# Editing a nanobody against a bacterial uracil-DNA glycosylase-like protein

The target is a bacterial uracil-DNA glycosylase-like domain-containing protein, or possibly one domain of it: MPAASLTSLVAQVRQCQLCQHALPHGVNPVIQIDPLARILIAGQAPGLAVHKSGIPFDDKSGDRLRDWLGIDKDTLYDPKQIAILPMGFCYPGKGKNGDLAPMKMCAQTWRQPLLNHLTDVKLTLLIGKYAQDYHLPNRQQTLTETVKDWRNLPSGIIALPHPSPRNNIWLAKNPWFAEDLLPVIKSTVQNILHA

The starting binder is a nanobody (VHH) of 116 residues: QVQLQESGGGLVQAGGSLRLSCAASGNTIRGYGVGWYRQAPGKEREFVAGIVGDETNYADSVKGRFTISRDNAKNTVYLQMNSLKPEDTAVYYCAAKSLTSGSDYWGQGTQVTVSS

A model of the two together, with the target as the first chain:
Amino acid sequence: MPAASLTSLVAQVRQCQLCQHALPHGVNPVIQIDPLARILIAGQAPGLAVHKSGIPFDDKSGDRLRDWLGIDKDTLYDPKQIAILPMGFCYPGKGKNGDLAPMKMCAQTWRQPLLNHLTDVKLTLLIGKYAQDYHLPNRQQTLTETVKDWRNLPSGIIALPHPSPRNNIWLAKNPWFAEDLLPVIKSTVQNILHA
Amino acid sequence: QVQLQESGGGLVQAGGSLRLSCAASGNTIRGYGVGWYRQAPGKEREFVAGIVGDETNYADSVKGRFTISRDNAKNTVYLQMNSLKPEDTAVYYCAAKSLTSGSDYWGQGTQVTVSS
């Protein structure tokens, strides 16, 4: 049923409780979306701090992401410029090596109907393996290879590692990311937001 | 639209095992997210384990000891409870949430008693 307004769809998302019985911390869907958005951030899932605050990327990962993109909080939280749609809208809980994977039911239920309303997006940022698996379904490369291969990704798509402080070792091992890719990302983001 | 019946509870010695069943009727369990909860006397009901689609999750207090699973052919969700402790003593409830309507259904519960 393609006729549902984005306002109605967002209201349904915000009231979603489908995963309640598999979420130890309960449900709290966290998204940001407006049909005018020109950049889509395809994140992984809320962390515990985001789950508690309800504000996407209101944590150290968000601090790093803003630095990578060359933007401030006012810009990040302007839904008419930037949409934020994690692969799972609710905090999935903690595993041994970080947060658990996003709930697959979430994207299966909501993602395509929401994406159908984003007709103005010029850049999609794929943060981490789960967003990359969804948006690049024929990908055979590792996360590192995908990020490094940014020149050959489909037009308007850039892949990123997760901006978590837990990725500091990856950043140290891959200095080309900051040297070669981040300047391109900052320039691309600036051109889109000021066009 | 679904009725849930828990079974498999009882009295067990510490260190022992039990398998709880949540049998669904009236609709296929495949269309539901399903969780196990427990409530000990004088305490609030607490989450134990859940399954939505193929994804499972567990409370910290039971990780590594309890396993949730679903058998769509038998229309049943199971909770395998190993290495049981006296603090696991509670009434265990099965709950199911429709993935289509969001309606929530609860079983009547089954008593698990772990003696030391």

Residues are numbered sequentially along each chain, not by an antibody scheme. The site consists mainly of a target loop running from Q17 to P24 and a second stretch between P92 and M105, whose end is helical.

In the starting design, the binder's Y37, A95 and D104 gather around target H21, while its F47, V52 and N57 lie against target A22. Binder K97 meets the beginning of that loop, and binder E55, K63 and L99 reach the second stretch.

All structures and binding effects described here come from computation, not from measurement. Each trial makes one edit to the parent, meaning the best design so far, and is compared with it.

## Trial 1: V52I

Binder V52, in CDR2, rests against target C19, A22 and M105. The edit to isoleucine adds one carbon and keeps the branched, nonpolar character.

The variant ranks better and becomes the parent. I52 still touches target C19 and A22, and now meets M103 in place of M105. The longer side chain probably fills the hydrophobic space between the two target segments more completely.

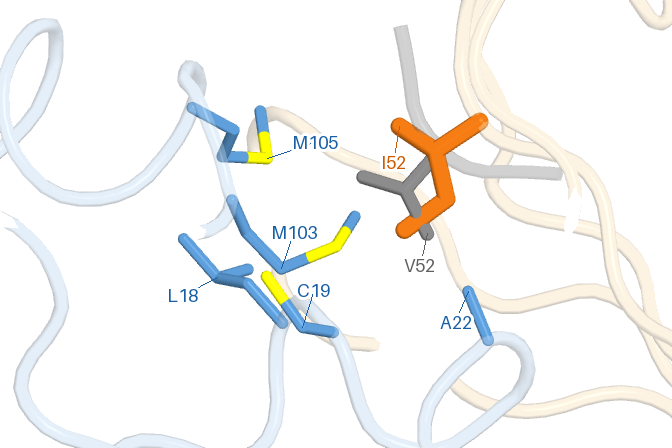
V52I with target L18, C19, A22, M103 and M105, showing the old side chain in gray, the new one in orange and the target's residues in blue. The close-ups each come from a single predicted structure, whose polar contacts are dashed; a bond that most other predictions lack is treated as absent in the text.

## Trial 2: G33T

G33, in the binder's CDR1, only grazes target H21. Threonine adds a branched side chain with a hydroxyl group.

This edit is predicted to be strongly deleterious, and G33 stays. No reliable model of the complex emerges, so there are no new contacts to read. The position may lack room for threonine, or may need a backbone shape that glycine adopts more easily.

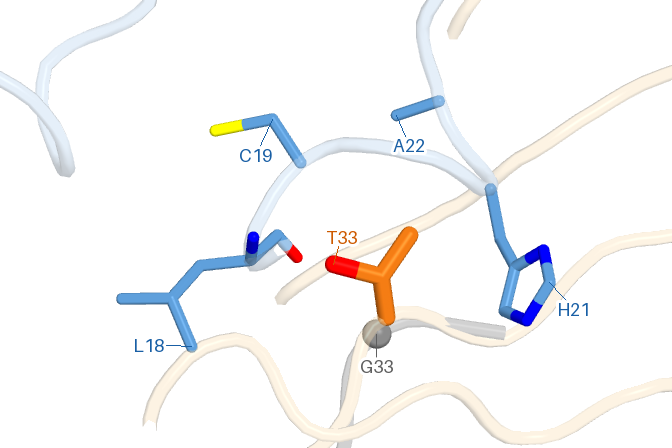
G33T, overlaid on the parent's pose, with target L18, C19, H21 and A22.

## Trial 3: D104F

Binder D104, in CDR3, forms a hydrogen bond with target H21. Phenylalanine replaces its carboxylate with an aromatic ring, a group that can stack against histidine.

The variant ranks far worse and is dropped. Its placement on the target is uncertain. Phenylalanine cannot reproduce the hydrogen bond, and any stacking apparently fails to compensate.

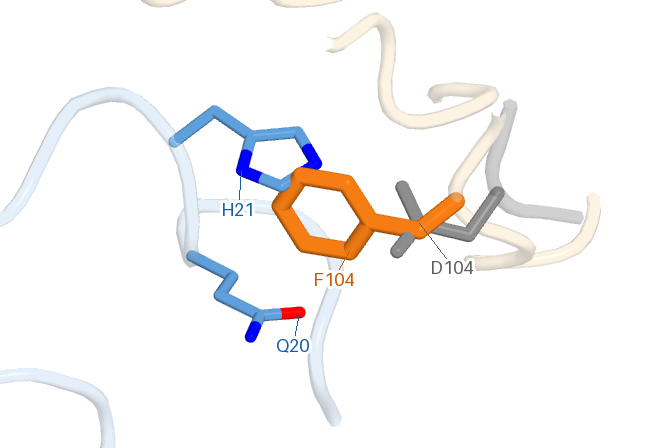
D104F, overlaid on the parent's pose, with target Q20 and H21.

## Trial 4: D104T

Binder D104, the partner of target H21, now becomes threonine, which is similar in size and polar but uncharged.

The prediction is strongly deleterious, so the parent keeps aspartate. The variant has no dependable binding pose. Since a small residue also fares badly, bulk alone is unlikely to explain the previous result, and the carboxylate's charge or geometry may be what counts.

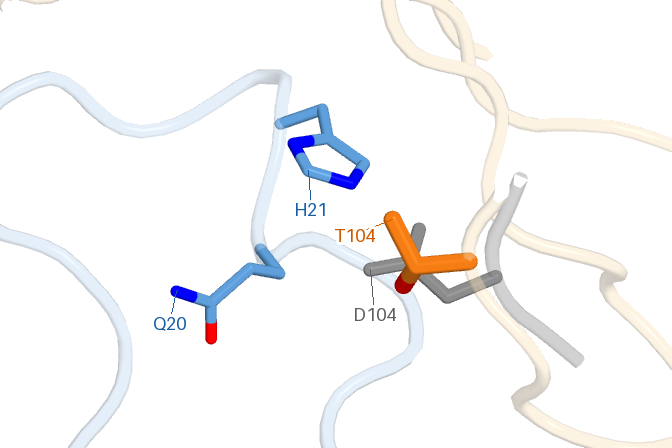
D104T beside target Q20 and H21.

## Trial 5: E55G

In the current parent, E55 of CDR2 lies along target M103 and K104 and hydrogen-bonds to the backbone of that lysine. Glycine removes the side chain altogether.

The design ranks worse, and E55 is retained. G55 makes no consistent contact with the target. The lost packing and hydrogen bond are the likely cost, perhaps together with a more flexible CDR2.

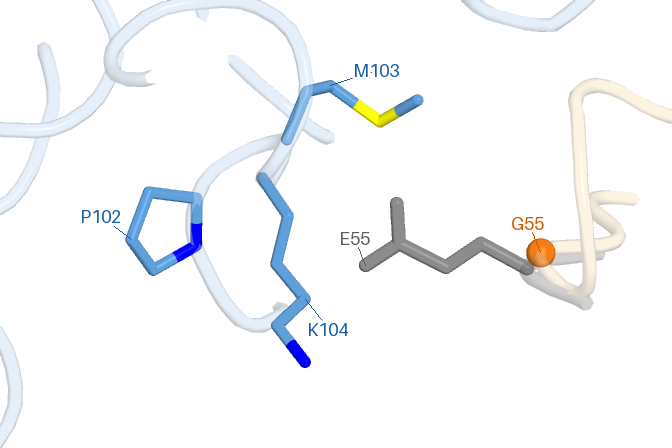
E55G with target P102, M103 and K104.

## Trial 6: L99D

L99, in the parent's CDR3, leans on target M105. Aspartate has a similar branched outline but carries a negative charge.

A far worse ranking leaves the parent unchanged. The variant cannot be placed on the target with confidence. A plausible reason is that a carboxylate must shed water to sit against methionine, which offers it little in return.

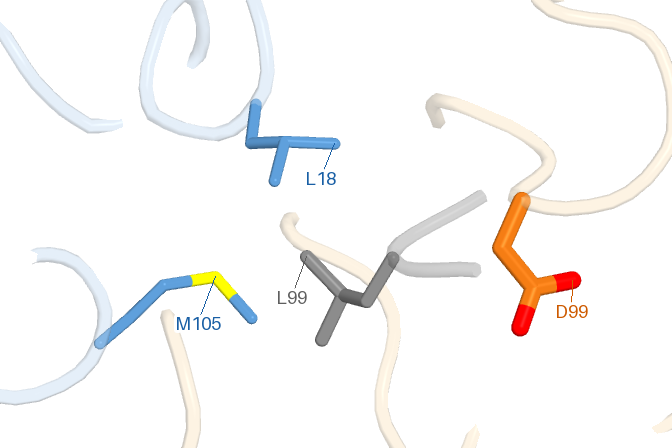
L99D, overlaid on the parent's pose, with target L18 and M105.

## Trial 7: V34F

Binder V34, in CDR1, has only marginal contact with target H21. Phenylalanine keeps the position hydrophobic and makes it much larger.

The edit is predicted to be strongly deleterious and is not kept. There is no trustworthy complex to explain why. In nanobodies this residue usually points into the domain's core, so a ring might distort the binder's own surface.

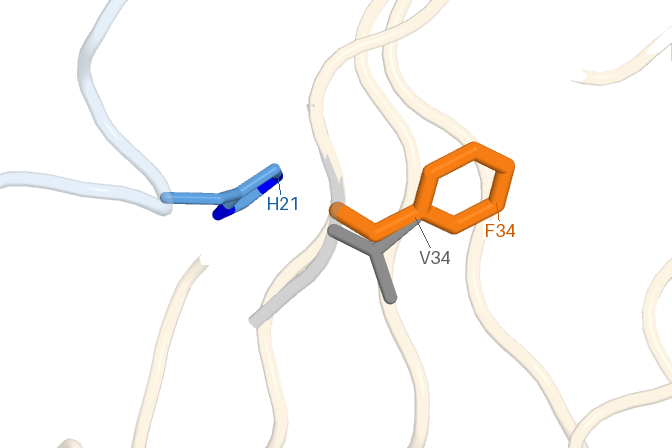
V34F with target H21.

## Trial 8: G35L

The next CDR1 residue, binder G35, also just brushes target H21. Leucine supplies a sizeable nonpolar side chain.

This variant ranks far worse, so glycine remains. No convincing pose is found. Glycine may be useful here for the space it leaves, letting the target histidine settle among binder Y37, A95 and D104.

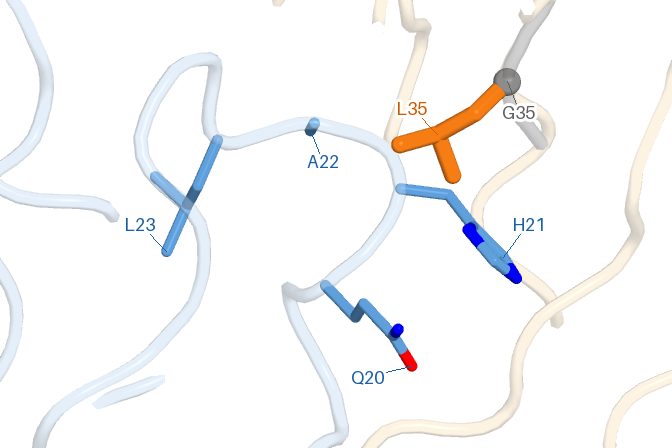
G35L, overlaid on the parent's pose, with target Q20, H21, A22 and L23.

## Trial 9: G35D

Binder G35, with its faint contact to target H21, changes to aspartate, which can accept a hydrogen bond from histidine.

The effect is predicted to be strongly deleterious, and the edit is discarded. The binding arrangement is again unresolved. With a nonpolar and a charged side chain both faring badly, lack of room is a simpler explanation than polarity.

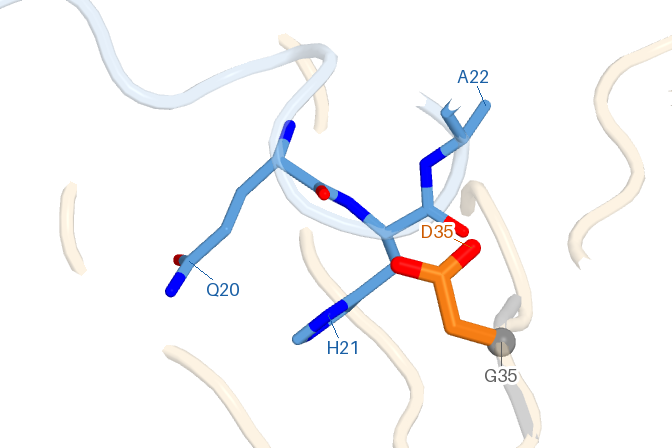
G35D, overlaid on the parent's pose, with target Q20, H21 and A22.

## Trial 10: L99F

Binder L99 touches target M105. Phenylalanine offers that methionine an aromatic face, a common pairing in proteins.

The variant ranks worse, and leucine stays. F99 keeps the contact with target M105, and binder I52 gains one with the same residue, so the contacts do not explain the decline. The flat ring may simply fit less well than leucine.

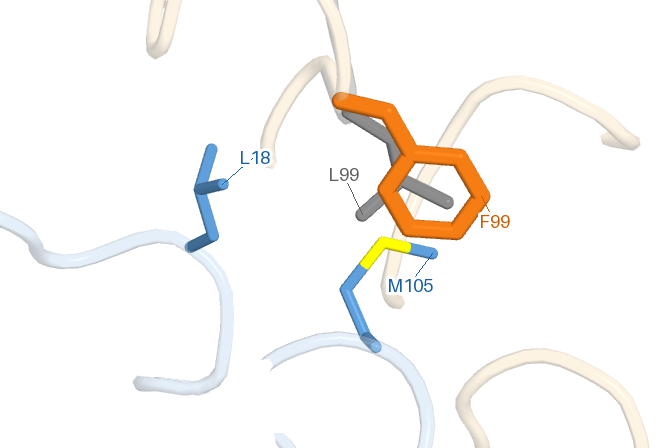
L99F with target L18 and M105.

## Trial 11: L99Y

Tyrosine takes the place of binder L99 against target M105, bringing a ring tipped with a hydroxyl.

It ranks far worse than the parent and is set aside. Unlike the phenylalanine variant, this one yields no reliable pose. The two differ only by the hydroxyl, which suggests that a polar group is poorly accommodated here, in line with the aspartate result.

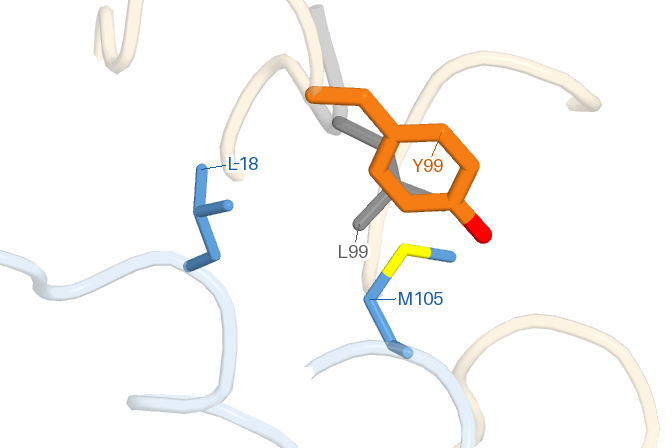
L99Y with target L18 and M105.

## Trial 12: D104S

This edit exchanges binder D104, hydrogen-bonded to target H21, for the short, unbranched serine.

The change is predicted to be strongly deleterious, and D104 is kept. S104 only skims target Q20 and H21, and the hydrogen bond is gone. Binder I52 picks up a contact with target M105, but that does not rescue the design. Serine probably lacks the reach or the charge to hold the histidine.

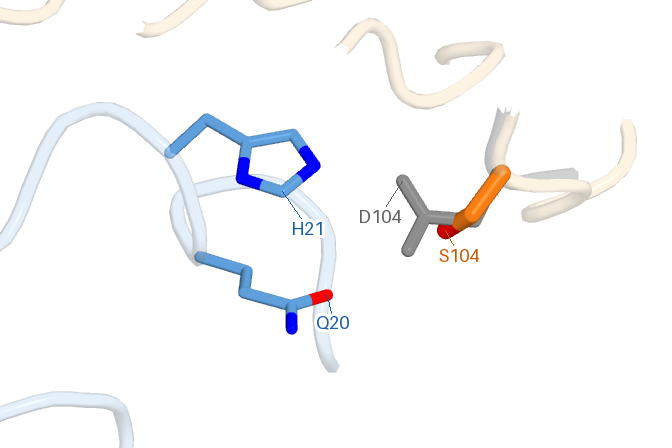
D104S with target Q20 and H21.

## Trial 13: K97F

Binder K97, in CDR3, stretches across target Q17, L18 and Q20 and donates a hydrogen bond to Q20. Phenylalanine provides nonpolar surface in a rigid, uncharged form.

The design ranks far worse, leaving the parent as it is. Its position on the target cannot be established. The two target glutamines likely favor a flexible partner that can hydrogen-bond to them, which the ring cannot do.

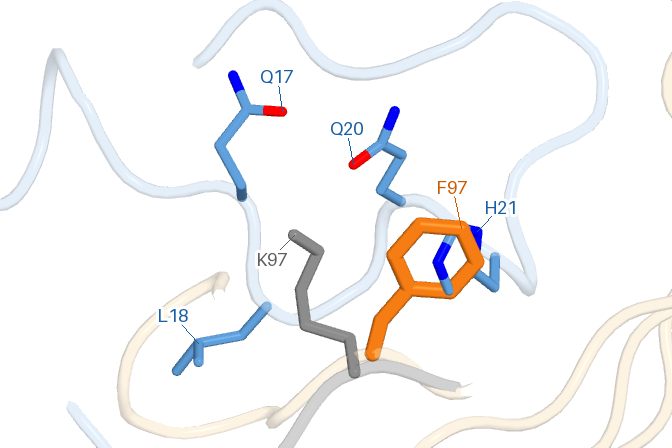
K97F, overlaid on the parent's pose, with target Q17, L18, Q20 and H21.

## Trial 14: D104Y

Tyrosine combines a ring with a hydrogen-bonding group. Here it replaces binder D104, which bonds to target H21.

The edit is predicted to be strongly deleterious and goes no further. No well-defined complex results. Tyrosine's hydroxyl lies much farther from the backbone than aspartate's oxygens, and all four replacements share the loss of the carboxylate, which points to that group as the requirement.

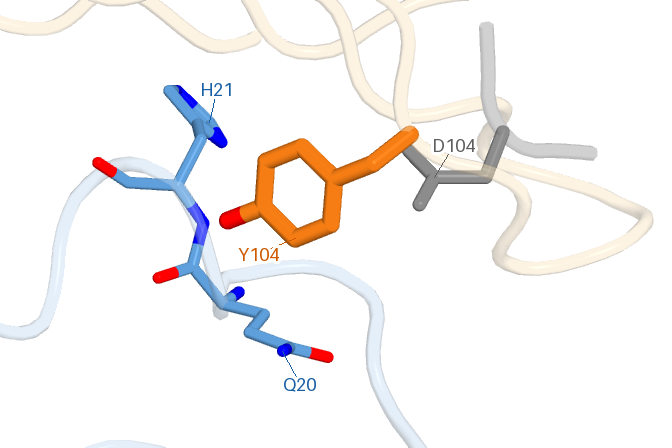
D104Y with target Q20 and H21.

## Trial 15: K97R

Binder K97 contacts target Q17 and L18 and hydrogen-bonds to Q20. Arginine preserves the positive charge and long stem but ends in a broad guanidinium group.

This edit is predicted to be beneficial, and the new parent carries both V52I and K97R. R97 retains the hydrogen bond to target Q20 and the packing against Q17 and L18, while adding hydrogen bonds to the side chain and backbone of Q17. Its more widely spread donors probably let it engage both glutamines at once.

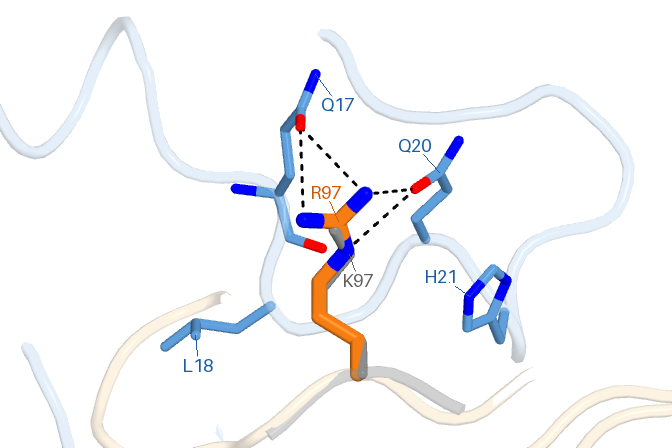
K97R with target Q17, L18, Q20 and H21.

## Trial 16: L99W

In the new parent, binder L99 still sits against target M105. Tryptophan puts the largest aromatic side chain there.

The variant ranks worse, so L99 stays. W99 touches target M105 as leucine does, and the contacts alone give no reason for the drop. As with phenylalanine, a mostly hydrophobic ring seems to preserve the contact while matching the surface less well.

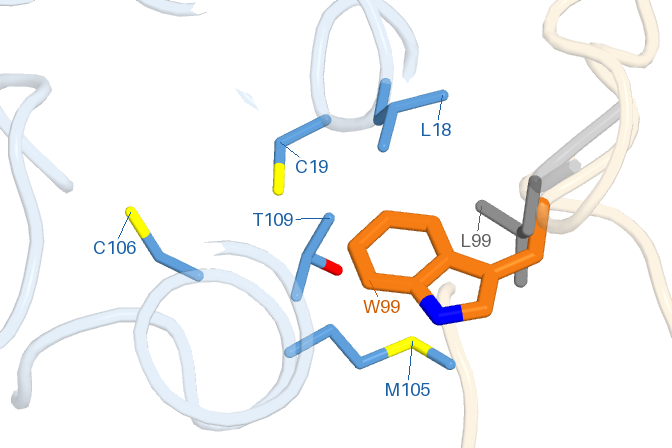
L99W with target L18, C19, M105, C106 and T109.

## Trial 17: R97T

Binder R97 hydrogen-bonds to target Q17 and Q20 and lies against L18. Threonine is also polar, but short and neutral.

The ranking is far worse, and arginine is retained. The binder is modelled in a different pose, where T97 hydrogen-bonds to target H21 and touches H21 and A22. Threonine is probably too short to reach the glutamines from the original position. A new hydrogen bond therefore has to be weighed against what the rearrangement gives up.

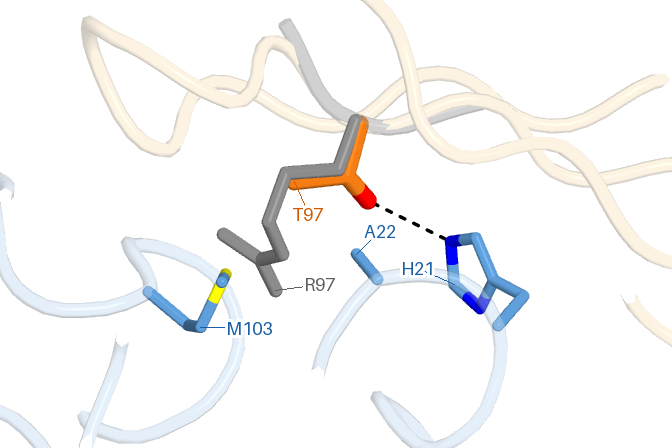
R97T, with the parent overlaid on the variant's pose, beside target H21, A22 and M103.

## Trial 18: G35L

Binder G35, in light contact with target H21, is changed to leucine again, this time in the parent containing R97.

The edit is predicted to be strongly deleterious here too, and is not adopted. As before, no credible pose emerges. The presumed crowding near target H21 is apparently not relieved by arginine at binder position 97.

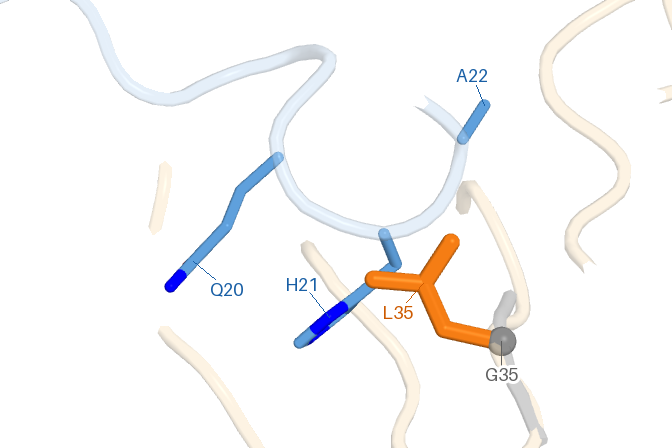
G35L, overlaid on the parent's pose, with target Q20, H21 and A22.

## The resulting design

The best design carries V52I and K97R: QVQLQESGGGLVQAGGSLRLSCAASGNTIRGYGVGWYRQAPGKEREFVAGIIGDETNYADSVKGRFTISRDNAKNTVYLQMNSLKPEDTAVYYCAARSLTSGSDYWGQGTQVTVSS

It ranks far better than the starting nanobody, and its interface is predicted with confidence.

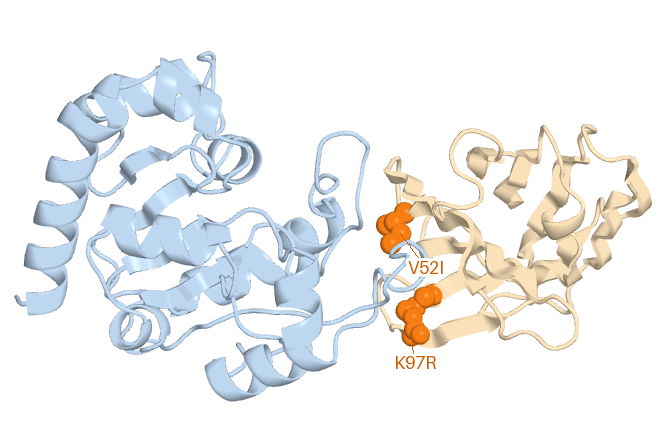
The whole final complex, with the target in pale blue, the binder in pale orange and the side chains changed by V52I and K97R as orange spheres.

## What this target wants from a binder

The predictions favor a close-fitting pocket for target H21. Binder Y37 and D104 hydrogen-bond to it, while Y37, A95 and W106 pack around it. Aspartate is preferred at binder position 104 over both aromatic and small hydroxyl side chains. Nearby G33, V34 and G35 of the binder hardly contact the target, yet every enlargement tried there is predicted to be strongly deleterious.

Target Q17 and Q20 appear to favor a long, positively charged hydrogen-bond donor at binder position 97. Arginine ranks above lysine, while phenylalanine and threonine fall far behind.

Around target M103 and M105, the predictions favor medium-sized aliphatic residues: isoleucine over valine at binder position 52, and leucine at 99. Rings are best avoided at 99, and tyrosine and aspartate fare worst. Binder E55 is preferred to glycine, probably because it packs along this segment and reaches the backbone of target K104.

Binder F47 and N57 cover target A22 and P24. N57 also hydrogen-bonds to the target backbone at A22 and P92, as binder K63 does at K94. These residues, like the binder's Y37, A95 and W106, are never edited, so their roles rest on the modelled contacts alone.

Overall, the predictions favor keeping the binder's D104 and E55, using I52, R97 and L99, and avoiding added bulk beside target H21.